The surface this binder covers is made of loops, strands and short stretches of helix, with phenylalanine, leucine and valine side chains set among charged ones. It belongs to a DUF4440 domain-containing protein from Cyanophyceae, and the sequence shown may be just one domain of it. The binder is a 64-residue minibinder with three helices. Every structure and every effect on binding described here is computed, not measured.

Target sequence: MTLTQTHSNSTQVSALQAEPLVERYFTSFNAGDFDATAALFAADGTLNPPFESPIVGNAAIARYLKAEAEGMQAYPESLEVEKLDAGCRRVVVKGRVKAIVFKVNVAWIFEINENEQIYFVRVKLLASMQELLTLRS

Starting binder: MPLDKYISKLESGESPEDVLEEIYEQFIELLSEAKNEEEREEKIEEYKSFLITFLIIYKELKNQ

Folding the sequences together gives this model.
Amino acid sequence: MTLTQTHSNSTQVSALQAEPLVERYFTSFNAGDFDATAALFAADGTLNPPFESPIVGNAAIARYLKAEAEGMQAYPESLEVEKLDAGCRRVVVKGRVKAIVFKVNVAWIFEINENEQIYFVRVKLLASMQELLTLRS
Amino acid sequence: MPLDKYISKLESGESPEDVLEEIYEQFIELLSEAKNEEEREEKIEEYKSFLITFLIIYKELKNQ
């Protein structure tokens, strides 16, 4: 079977409503309800934060988020969807994360199974050397 | 996320040179976990992005 051709969804935040699982990730994350956030993952699902080792399993993900994400707010700004094999899909969200002492541009790369569970999400920092070089000291 | 950790160290008075060395040591640990060349390249790109992010924040803190 040939792979299904991907369709890109809108780059607007309103496209988030077309992806209810991803919308619930951000809603629960922003509410600080990290048990609800972790529950969106498959039982052996993986969260790969930037510059850290991957975290596997709902309980470990909940503990990580409670320890490391408290007080953070995620602001999704664009969303693209790609179909994968076996009824899975990839949802790439770009946006910003605001914490007490920093604001950073990030990408979330969600991989979602046919049962509407996140089996993998990678969070990438999107900073570039060009951004650094344009800052004044 | 370890970004908070390293920014806290700057705020507590650690030199930026020492904090950058700690970031490099974390990178070496993460790199040791790579199982193939693709994972190795991903770790290098994560280090580059993290380092750039840290430096942007450091410059912003200096301008306060």
């Amino acid at each position: 079977m040939t792979l299904t051709q991907t369709h890109s969804n809108s780059t607007q935040v309103s496209a988030l409503q077309a992806e209810p699982l991803v919308e619930r990730y951000f809603t629960s994350f922003n509410a600080g309800d990290f048990d609800a956030t972790a529950a969106l993952f498959a039982a052996d699902g993986t969260l790969n934060p930037p510059f850290e080792s991957p975290i596997v399993g709902n309980a470990a993900i909940a503990r990580y988020l409670k320890a490391e994400a408290e007080g953070m707010q995620a602001y999704p700004e664009s969303l693209e969807v790609e179909k994968l094999d076996a009824g899975c899909r990839r949802v790439v969200v770009k946006g910003r994360v605001k914490a007490i002492v920093f604001k950073v541009n990030v990408a979330w790369i969600f991989e979602i199974n046919e049962n509407e569970q996140i089996y993998f999400v990678r969070v990438k920092l999107l900073a570039s050397m060009q951004e650094l070089l344009t800052l004044r000291s | 996320m370890p970004l908070d950790k390293y920014i806290s160290k700057l705020e507590s008075g650690e030199s930026p040179e020492d904090v950058l060395e700690e970031i490099y040591e974390q990178f070496i640990e993460l790199l040791s976990e790579a199982k193939n060349e693709e994972e190795r390249e991903e770790k290098i790109e994560e280090y580059k992005s993290f380092l750039i992010t840290f430096l942007i924040i450091y410059k912003e803190l200096k301008n306060q």

In the starting model, the binder's N-terminus and helix 1 lie against target Phe102 and the loop bearing Phe51, Glu52 and Ser53. Helix 2 meets the same loop. Helix 3 runs from target Arg122 and Phe51, past Leu125, to Leu132 and Leu135. Each variant is compared with the baseline, the best design so far, which at first is this starting binder. Substitutions always refer to the binder.

What happens when helix 3 takes S49N and I52L? The pair is predicted to be neutral, and the baseline stays. Ser49 packs against target Leu125, whereas Asn49 hydrogen-bonds to its backbone. Leu52 covers target Ala127, Ser128 and Met129 just as isoleucine does, as might be expected of an isomer. Binder Met1 loses touch with target Phe102, and the changes bring no net gain.

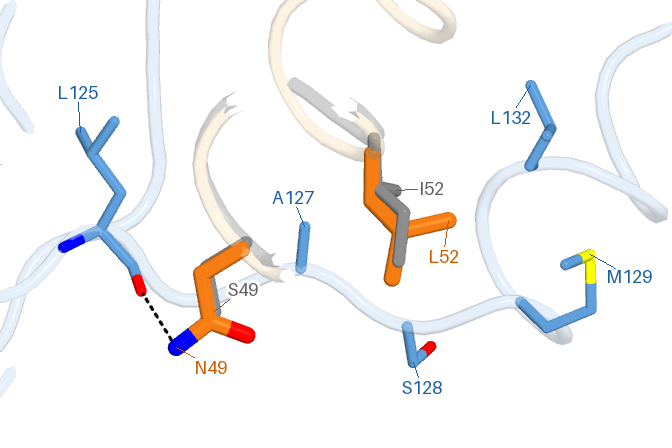
I52L and S49N beside target Leu125, Ala127, Ser128 and Met129, with old side chains gray, new ones orange and target residues blue. The close-ups each come from a single predicted structure, whose polar contacts are dashed; some don't hold up in repeat predictions, and the text doesn't count them.

How does S49N fare with I56Y, further along helix 3? The predicted effect is neutral, so neither is kept. Asn49 again bonds to the backbone of target Leu125 and also touches Ala127. Tyr56 keeps isoleucine's contact with target Glu131 but trades Leu132 and Leu135 for Thr134. Its neighbors adjust: binder Leu55 moves from target Leu132 to Leu135, and binder Ile52 leaves Ser128 and Met129. The larger ring seems to rearrange this patch without improving it.

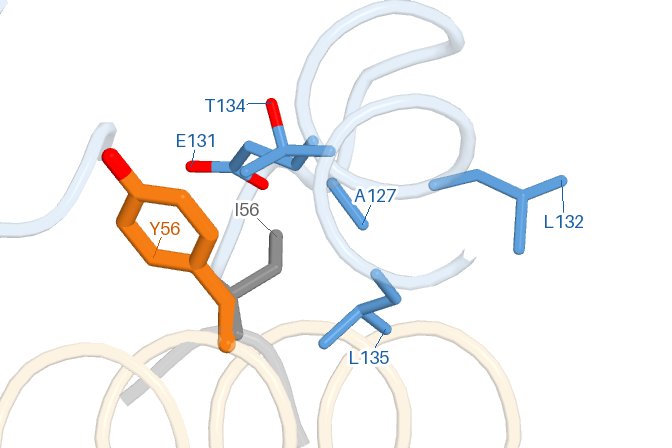
I56Y with target Glu131, Leu132, Thr134 and Leu135.

What follows from L30I in helix 2 with E46P and K59L in helix 3? This variant is predicted to be strongly deleterious and is dropped. It cannot be placed reliably on the target, so its contacts are unknown. In the baseline, Leu30 rests on target Phe51 and Glu52, Glu46 forms a salt bridge with Arg122, and Lys59 lies against Leu135. Proline removes that charge and tends to break helices, making it a plausible culprit, though it is not tested alone.

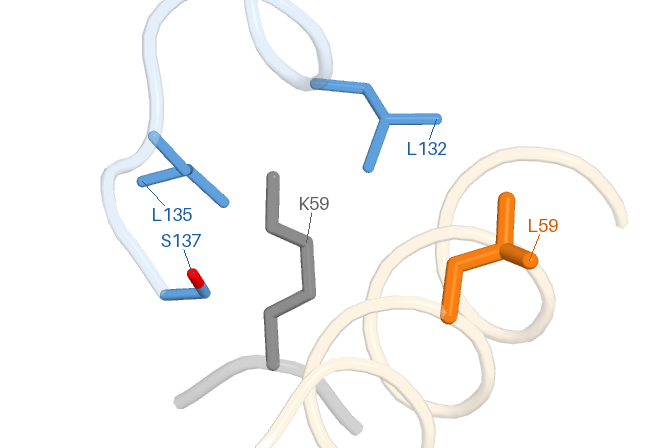
K59L near target Leu132, Leu135 and Ser137, with the variant laid onto the baseline's pose.

What does E39D, early in helix 3, do? It is predicted to be neutral and is not retained. Neither glutamate nor aspartate makes a lasting contact with the target here, so shortening the side chain while keeping its charge probably leaves the interface alone.

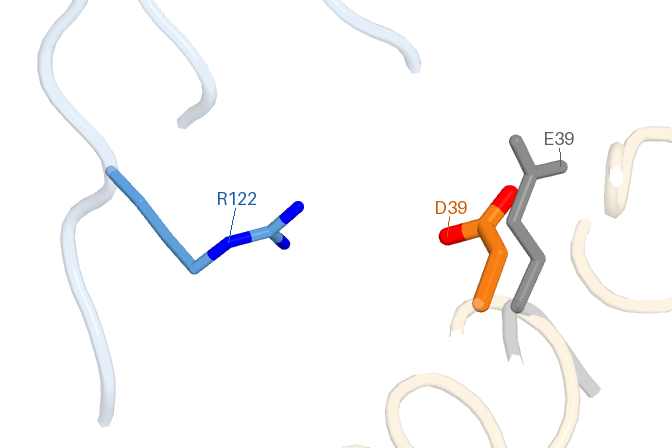
E39D shown with target Arg122.

How does helix 3 respond to E46R, F50L and L55M together? The prediction is strongly deleterious, and the baseline stands. No trustworthy bound arrangement emerges. Arginine would put a positive charge where Glu46 pairs with target Arg122, which could be repulsive. However, the variant also replaces Phe50, which sits against target Phe51 and Leu125, and Leu55, which meets Leu132, so the blame cannot be assigned.

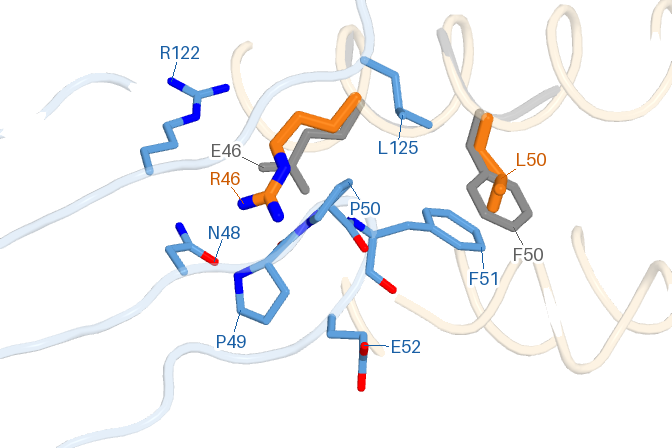
E46R and F50L near target Phe51, Arg122 and Leu125, with the variant superimposed on the baseline's pose.

What about I56K alone, in helix 3? This substitution is predicted to be neutral, leaving the baseline unchanged. Like isoleucine, Lys56 packs against target Glu131, Leu132 and Leu135, and it adds a salt bridge to Glu131. Lysine's carbon chain can cover nonpolar surface while its tip reaches an acid. The bridge may earn little because water competes for both charges.

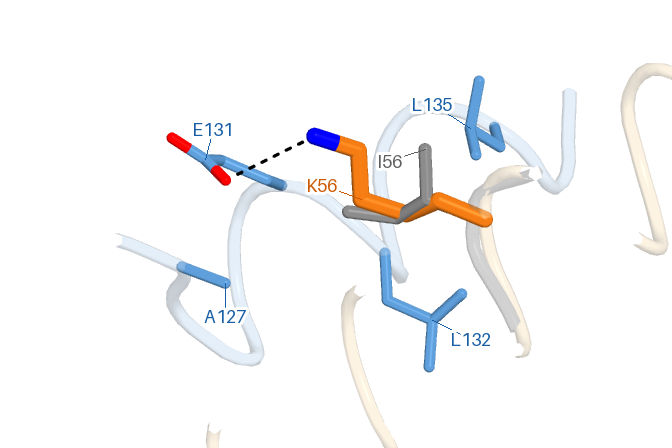
I56K with target Glu131, Leu132 and Leu135.

What comes of L30I in helix 2 with F50W and I57L in helix 3? The combination is predicted to be strongly deleterious and is set aside. Ile30 still meets target Phe51 and Glu52, Trp50 still meets Phe51 and Leu125, and Leu57 adds Val104 to its contact with Phe102. Binder Ser49 loses target Leu125, but the contacts hardly explain so large a drop. Tryptophan's bulk or isoleucine's branching close to the backbone may fit poorly around Phe51.

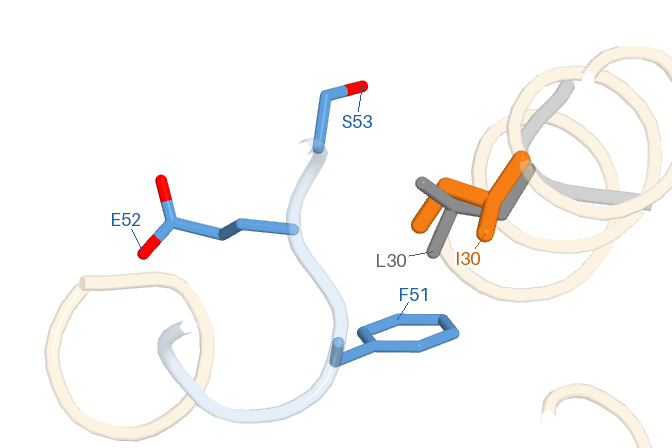
L30I beside target Phe51, Glu52 and Ser53.

How do F27M and L30Y, both in helix 2, turn out? Together they are predicted to be strongly deleterious, so neither is carried forward. Phe27 packs on target Phe51, which Met27 only grazes, while Tyr30 keeps leucine's contacts with Phe51 and Glu52. Binder Glu11 gains target Val101 and binder Glu46 bonds to the Phe51 backbone, but Ser49 loses Leu125. Thinner packing at 27 or a poorly fitting ring at 30 could be responsible.

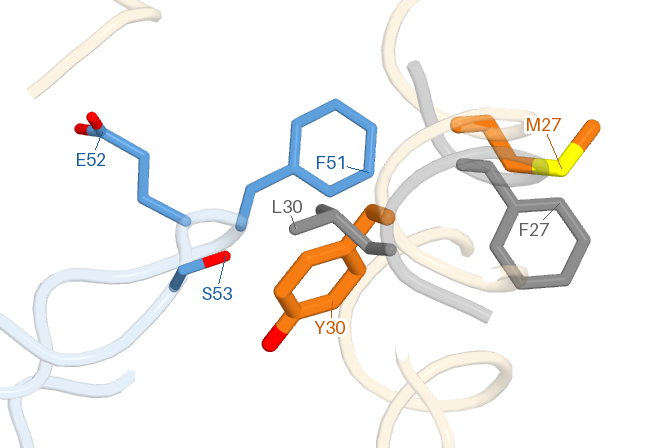
L30Y and F27M beside target Phe51, Glu52 and Ser53.

What results from L3Y in helix 1 with I52L and K59R in helix 3? A deleterious effect is predicted, and the baseline holds. Tyr3 keeps target Phe102 and adds Leu125, and Leu52 adds Leu132, but Arg59 only brushes Glu131, Thr134 and the Leu135 that lysine rests on. Binder Met1, Pro2 and Thr53 lose target Phe102, Phe51 and Leu125 respectively. Since I52L has already appeared in a neutral variant, suspicion leans toward the other two; the tyrosine may displace its neighbors.

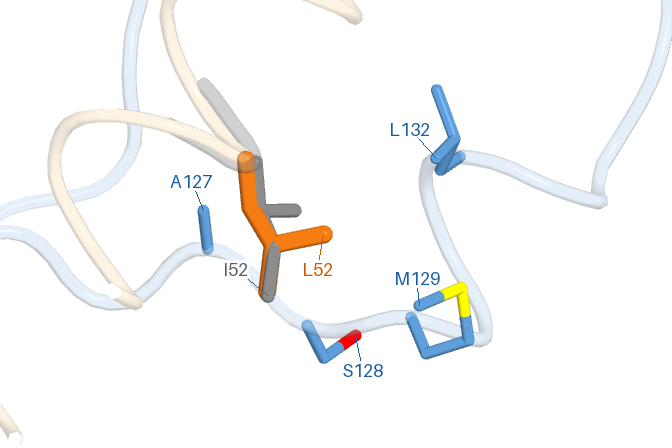
I52L with target Ala127, Ser128, Met129 and Leu132.

What is the effect of L30K by itself, in helix 2? It is predicted to be strongly deleterious and is discarded. Lys30 still lies against target Phe51 and Glu52 but forms no salt bridge with that acid, and binder Glu33 loses its hydrogen bond to target Ser53. This isolates position 30 as sensitive. The isoleucine and tyrosine variants also fare badly, so leucine's shape may matter as well as its nonpolar character.

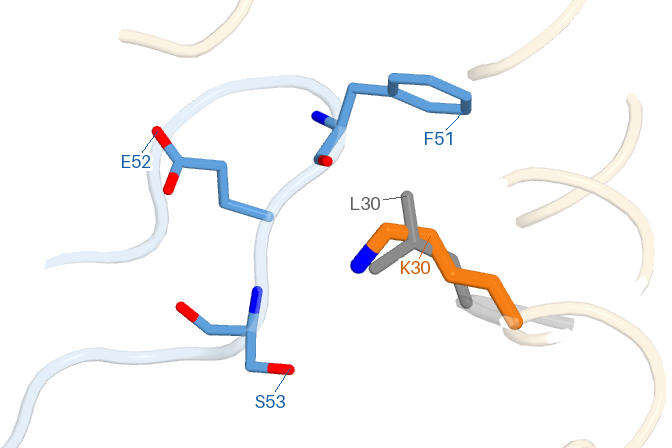
L30K beside target Phe51, Glu52 and Ser53.

What happens with E33L in helix 2 and E46V in helix 3? The pair is predicted to be strongly deleterious, and both glutamates stay. Leu33 cannot make glutamate's hydrogen bond to target Ser53 and scarcely reaches it. Val46 touches target Phe51 but gives up the salt bridge to Arg122, and binder Pro2 loses Phe51. Nonpolar side chains seem poor replacements for these polar links, although the two effects cannot be separated.

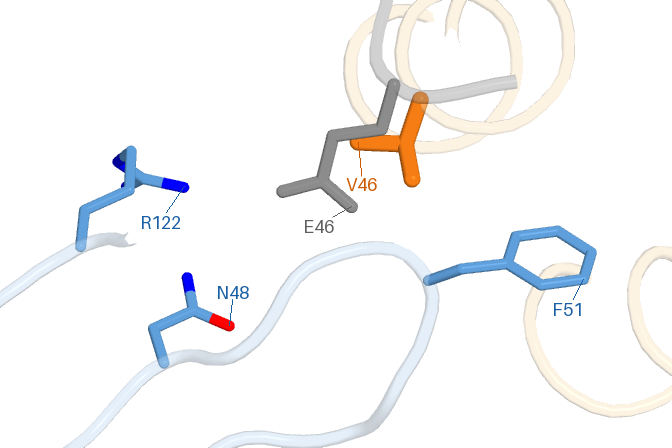
E46V with target Asn48, Phe51 and Arg122.

How do K43R and F50M in helix 3 fare? They are predicted to be beneficial, and this variant becomes the baseline. Lys43 has no stable target contact, whereas Arg43 hydrogen-bonds to the backbone of target Glu52. Met50 keeps phenylalanine's contacts with target Phe51 and Leu125, and binder Tyr6 and Glu46 now pack against Phe51 too. Flexible methionine may let its neighbors close around that ring, but the gain could equally come from the arginine.

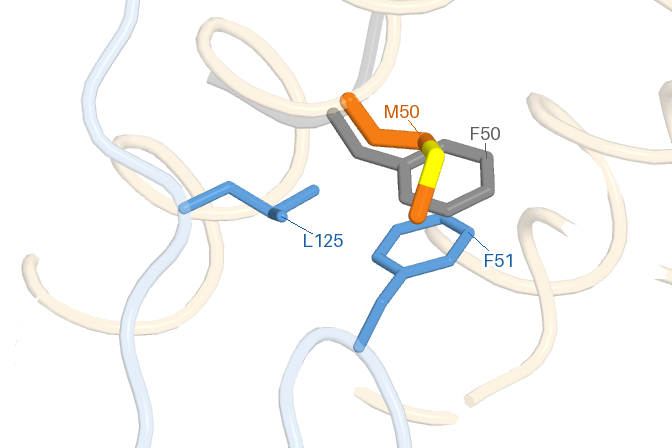
F50M with target Phe51 and Leu125.

What does I7V do in helix 1? Its effect is predicted to be neutral, so Ile7 remains. Isoleucine touches target Val101, and valine touches both Val101 and Phe102. Either branched, nonpolar side chain appears to suit this hydrophobic loop.

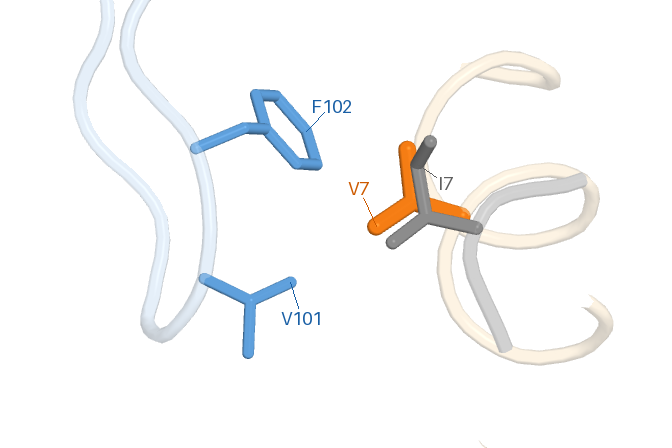
I7V beside target Val101 and Phe102.

And S49T, in helix 3? Here the prediction is neutral, and serine stays. In the current baseline, Ser49 both packs against target Leu125 and hydrogen-bonds to its backbone. Thr49 keeps only the packing, which suggests that the bond is dispensable or that the extra methyl group makes up for it.

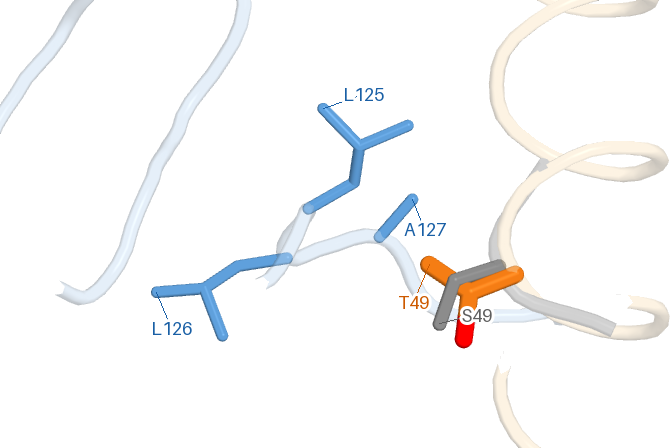
S49T with target Leu125, Leu126 and Ala127.

What follows from F27G, in helix 2? The substitution is predicted to be neutral and is not adopted. Without the ring, position 27 has almost no contact with target Phe51, so the contacts do not account for the result. Other residues around Phe51 may suffice. This hints that L30Y was the greater problem in the F27M and L30Y pair, though the baseline has since changed.

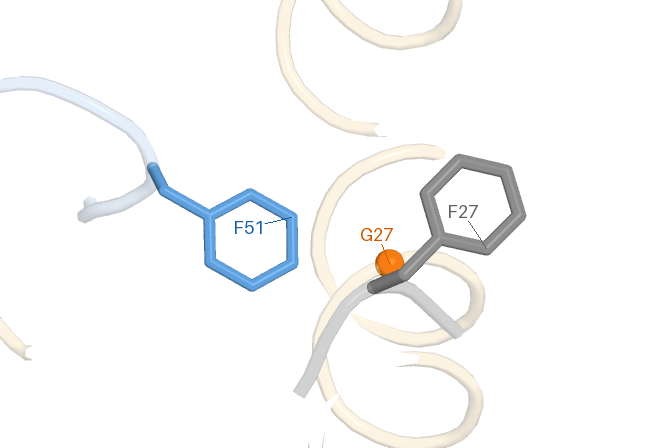
F27G beside target Phe51.

What comes of P2A, at the start of helix 1? It is predicted to be beneficial and joins the baseline. Ala2 keeps proline's packing on target Phe51 and Glu52 and adds a hydrogen bond from its backbone to Glu52. Proline has no amide hydrogen to donate, so freeing that group is a likely source of the gain. Binder Met1 shifts from target Pro50 and Tyr64 toward Met72, and binder Arg43 comes close to the like-charged target Arg122.

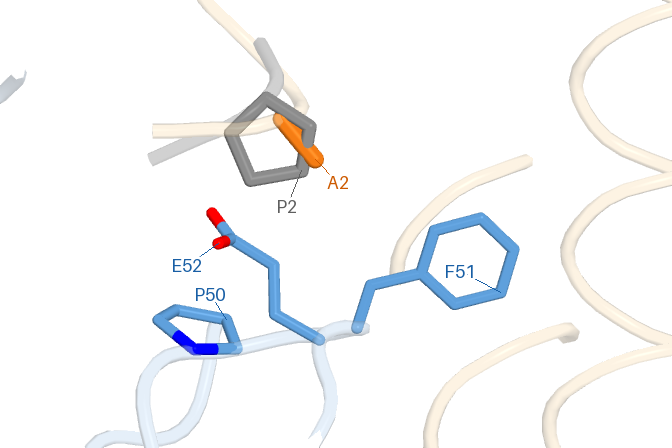
P2A with target Pro50, Phe51 and Glu52.

How do D4T and E11M in helix 1 combine with I56K in helix 3? The three are predicted to be beneficial and are all kept. Thr4 and Met11 meet target Phe102 and Val101, as the acids they replace do. Lys56 keeps isoleucine's packing and again forms a salt bridge with target Glu131. Binder Asn63 gains target Ser137, while Ala2 loses Phe51. Because I56K was neutral on an earlier baseline, removing charge beside the hydrophobic loop is an attractive explanation, but no variant isolates it.

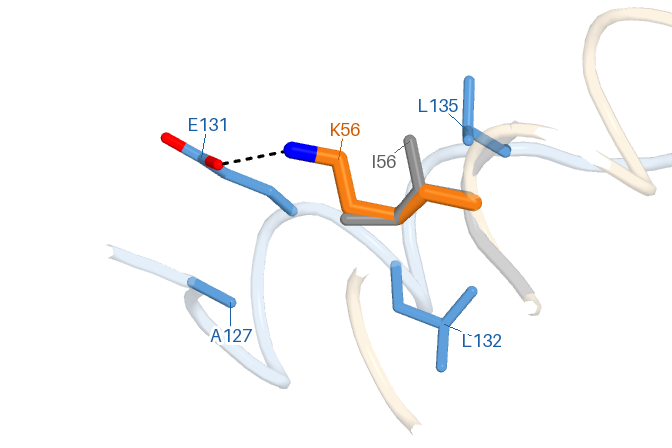
I56K among target Ala127, Glu131, Leu132 and Leu135.

This last baseline is the best design overall. It carries P2A, D4T, E11M, K43R, F50M and I56K, has a confidently modelled interface, and is predicted to be far better than the starting binder.

Final binder: MALTKYISKLMSGESPEDVLEEIYEQFIELLSEAKNEEEREERIEEYKSMLITFLKIYKELKNQ

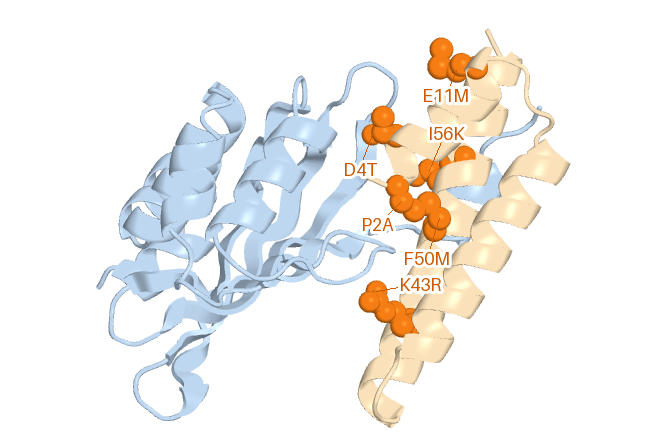
The whole final complex, with the target pale blue, the binder pale orange and side chains that differ from the start as orange spheres.

The predictions favor a binder that surrounds target Phe51 with largely nonpolar side chains, here Tyr6, Ile23, Phe27, Leu30, Tyr47 and Met50. Leucine is preferred at 30, while the ring at 27 appears dispensable. Around this core they favor polar links: a free backbone amide at position 2 for target Glu52, glutamate at 33 for Ser53 and glutamate at 46 for Arg122. Arg43, which reaches the Glu52 backbone, is supported only together with Met50.

Against target Val101 and Phe102, the models lean toward uncharged side chains at binder positions 3, 4, 7, 11 and 57. The stretch from target Leu125 to Leu135 seems more tolerant, accepting a small polar residue at 49, isoleucine or leucine at 52, and isoleucine, tyrosine or lysine at 56.

The clearest things to avoid are lysine at 30 and proline at 2. Other replacements of Leu30, loss of Glu33 or Glu46, leucine or tryptophan at 50, and tyrosine at 3 also call for caution, although each is disfavored in the predictions only alongside other substitutions.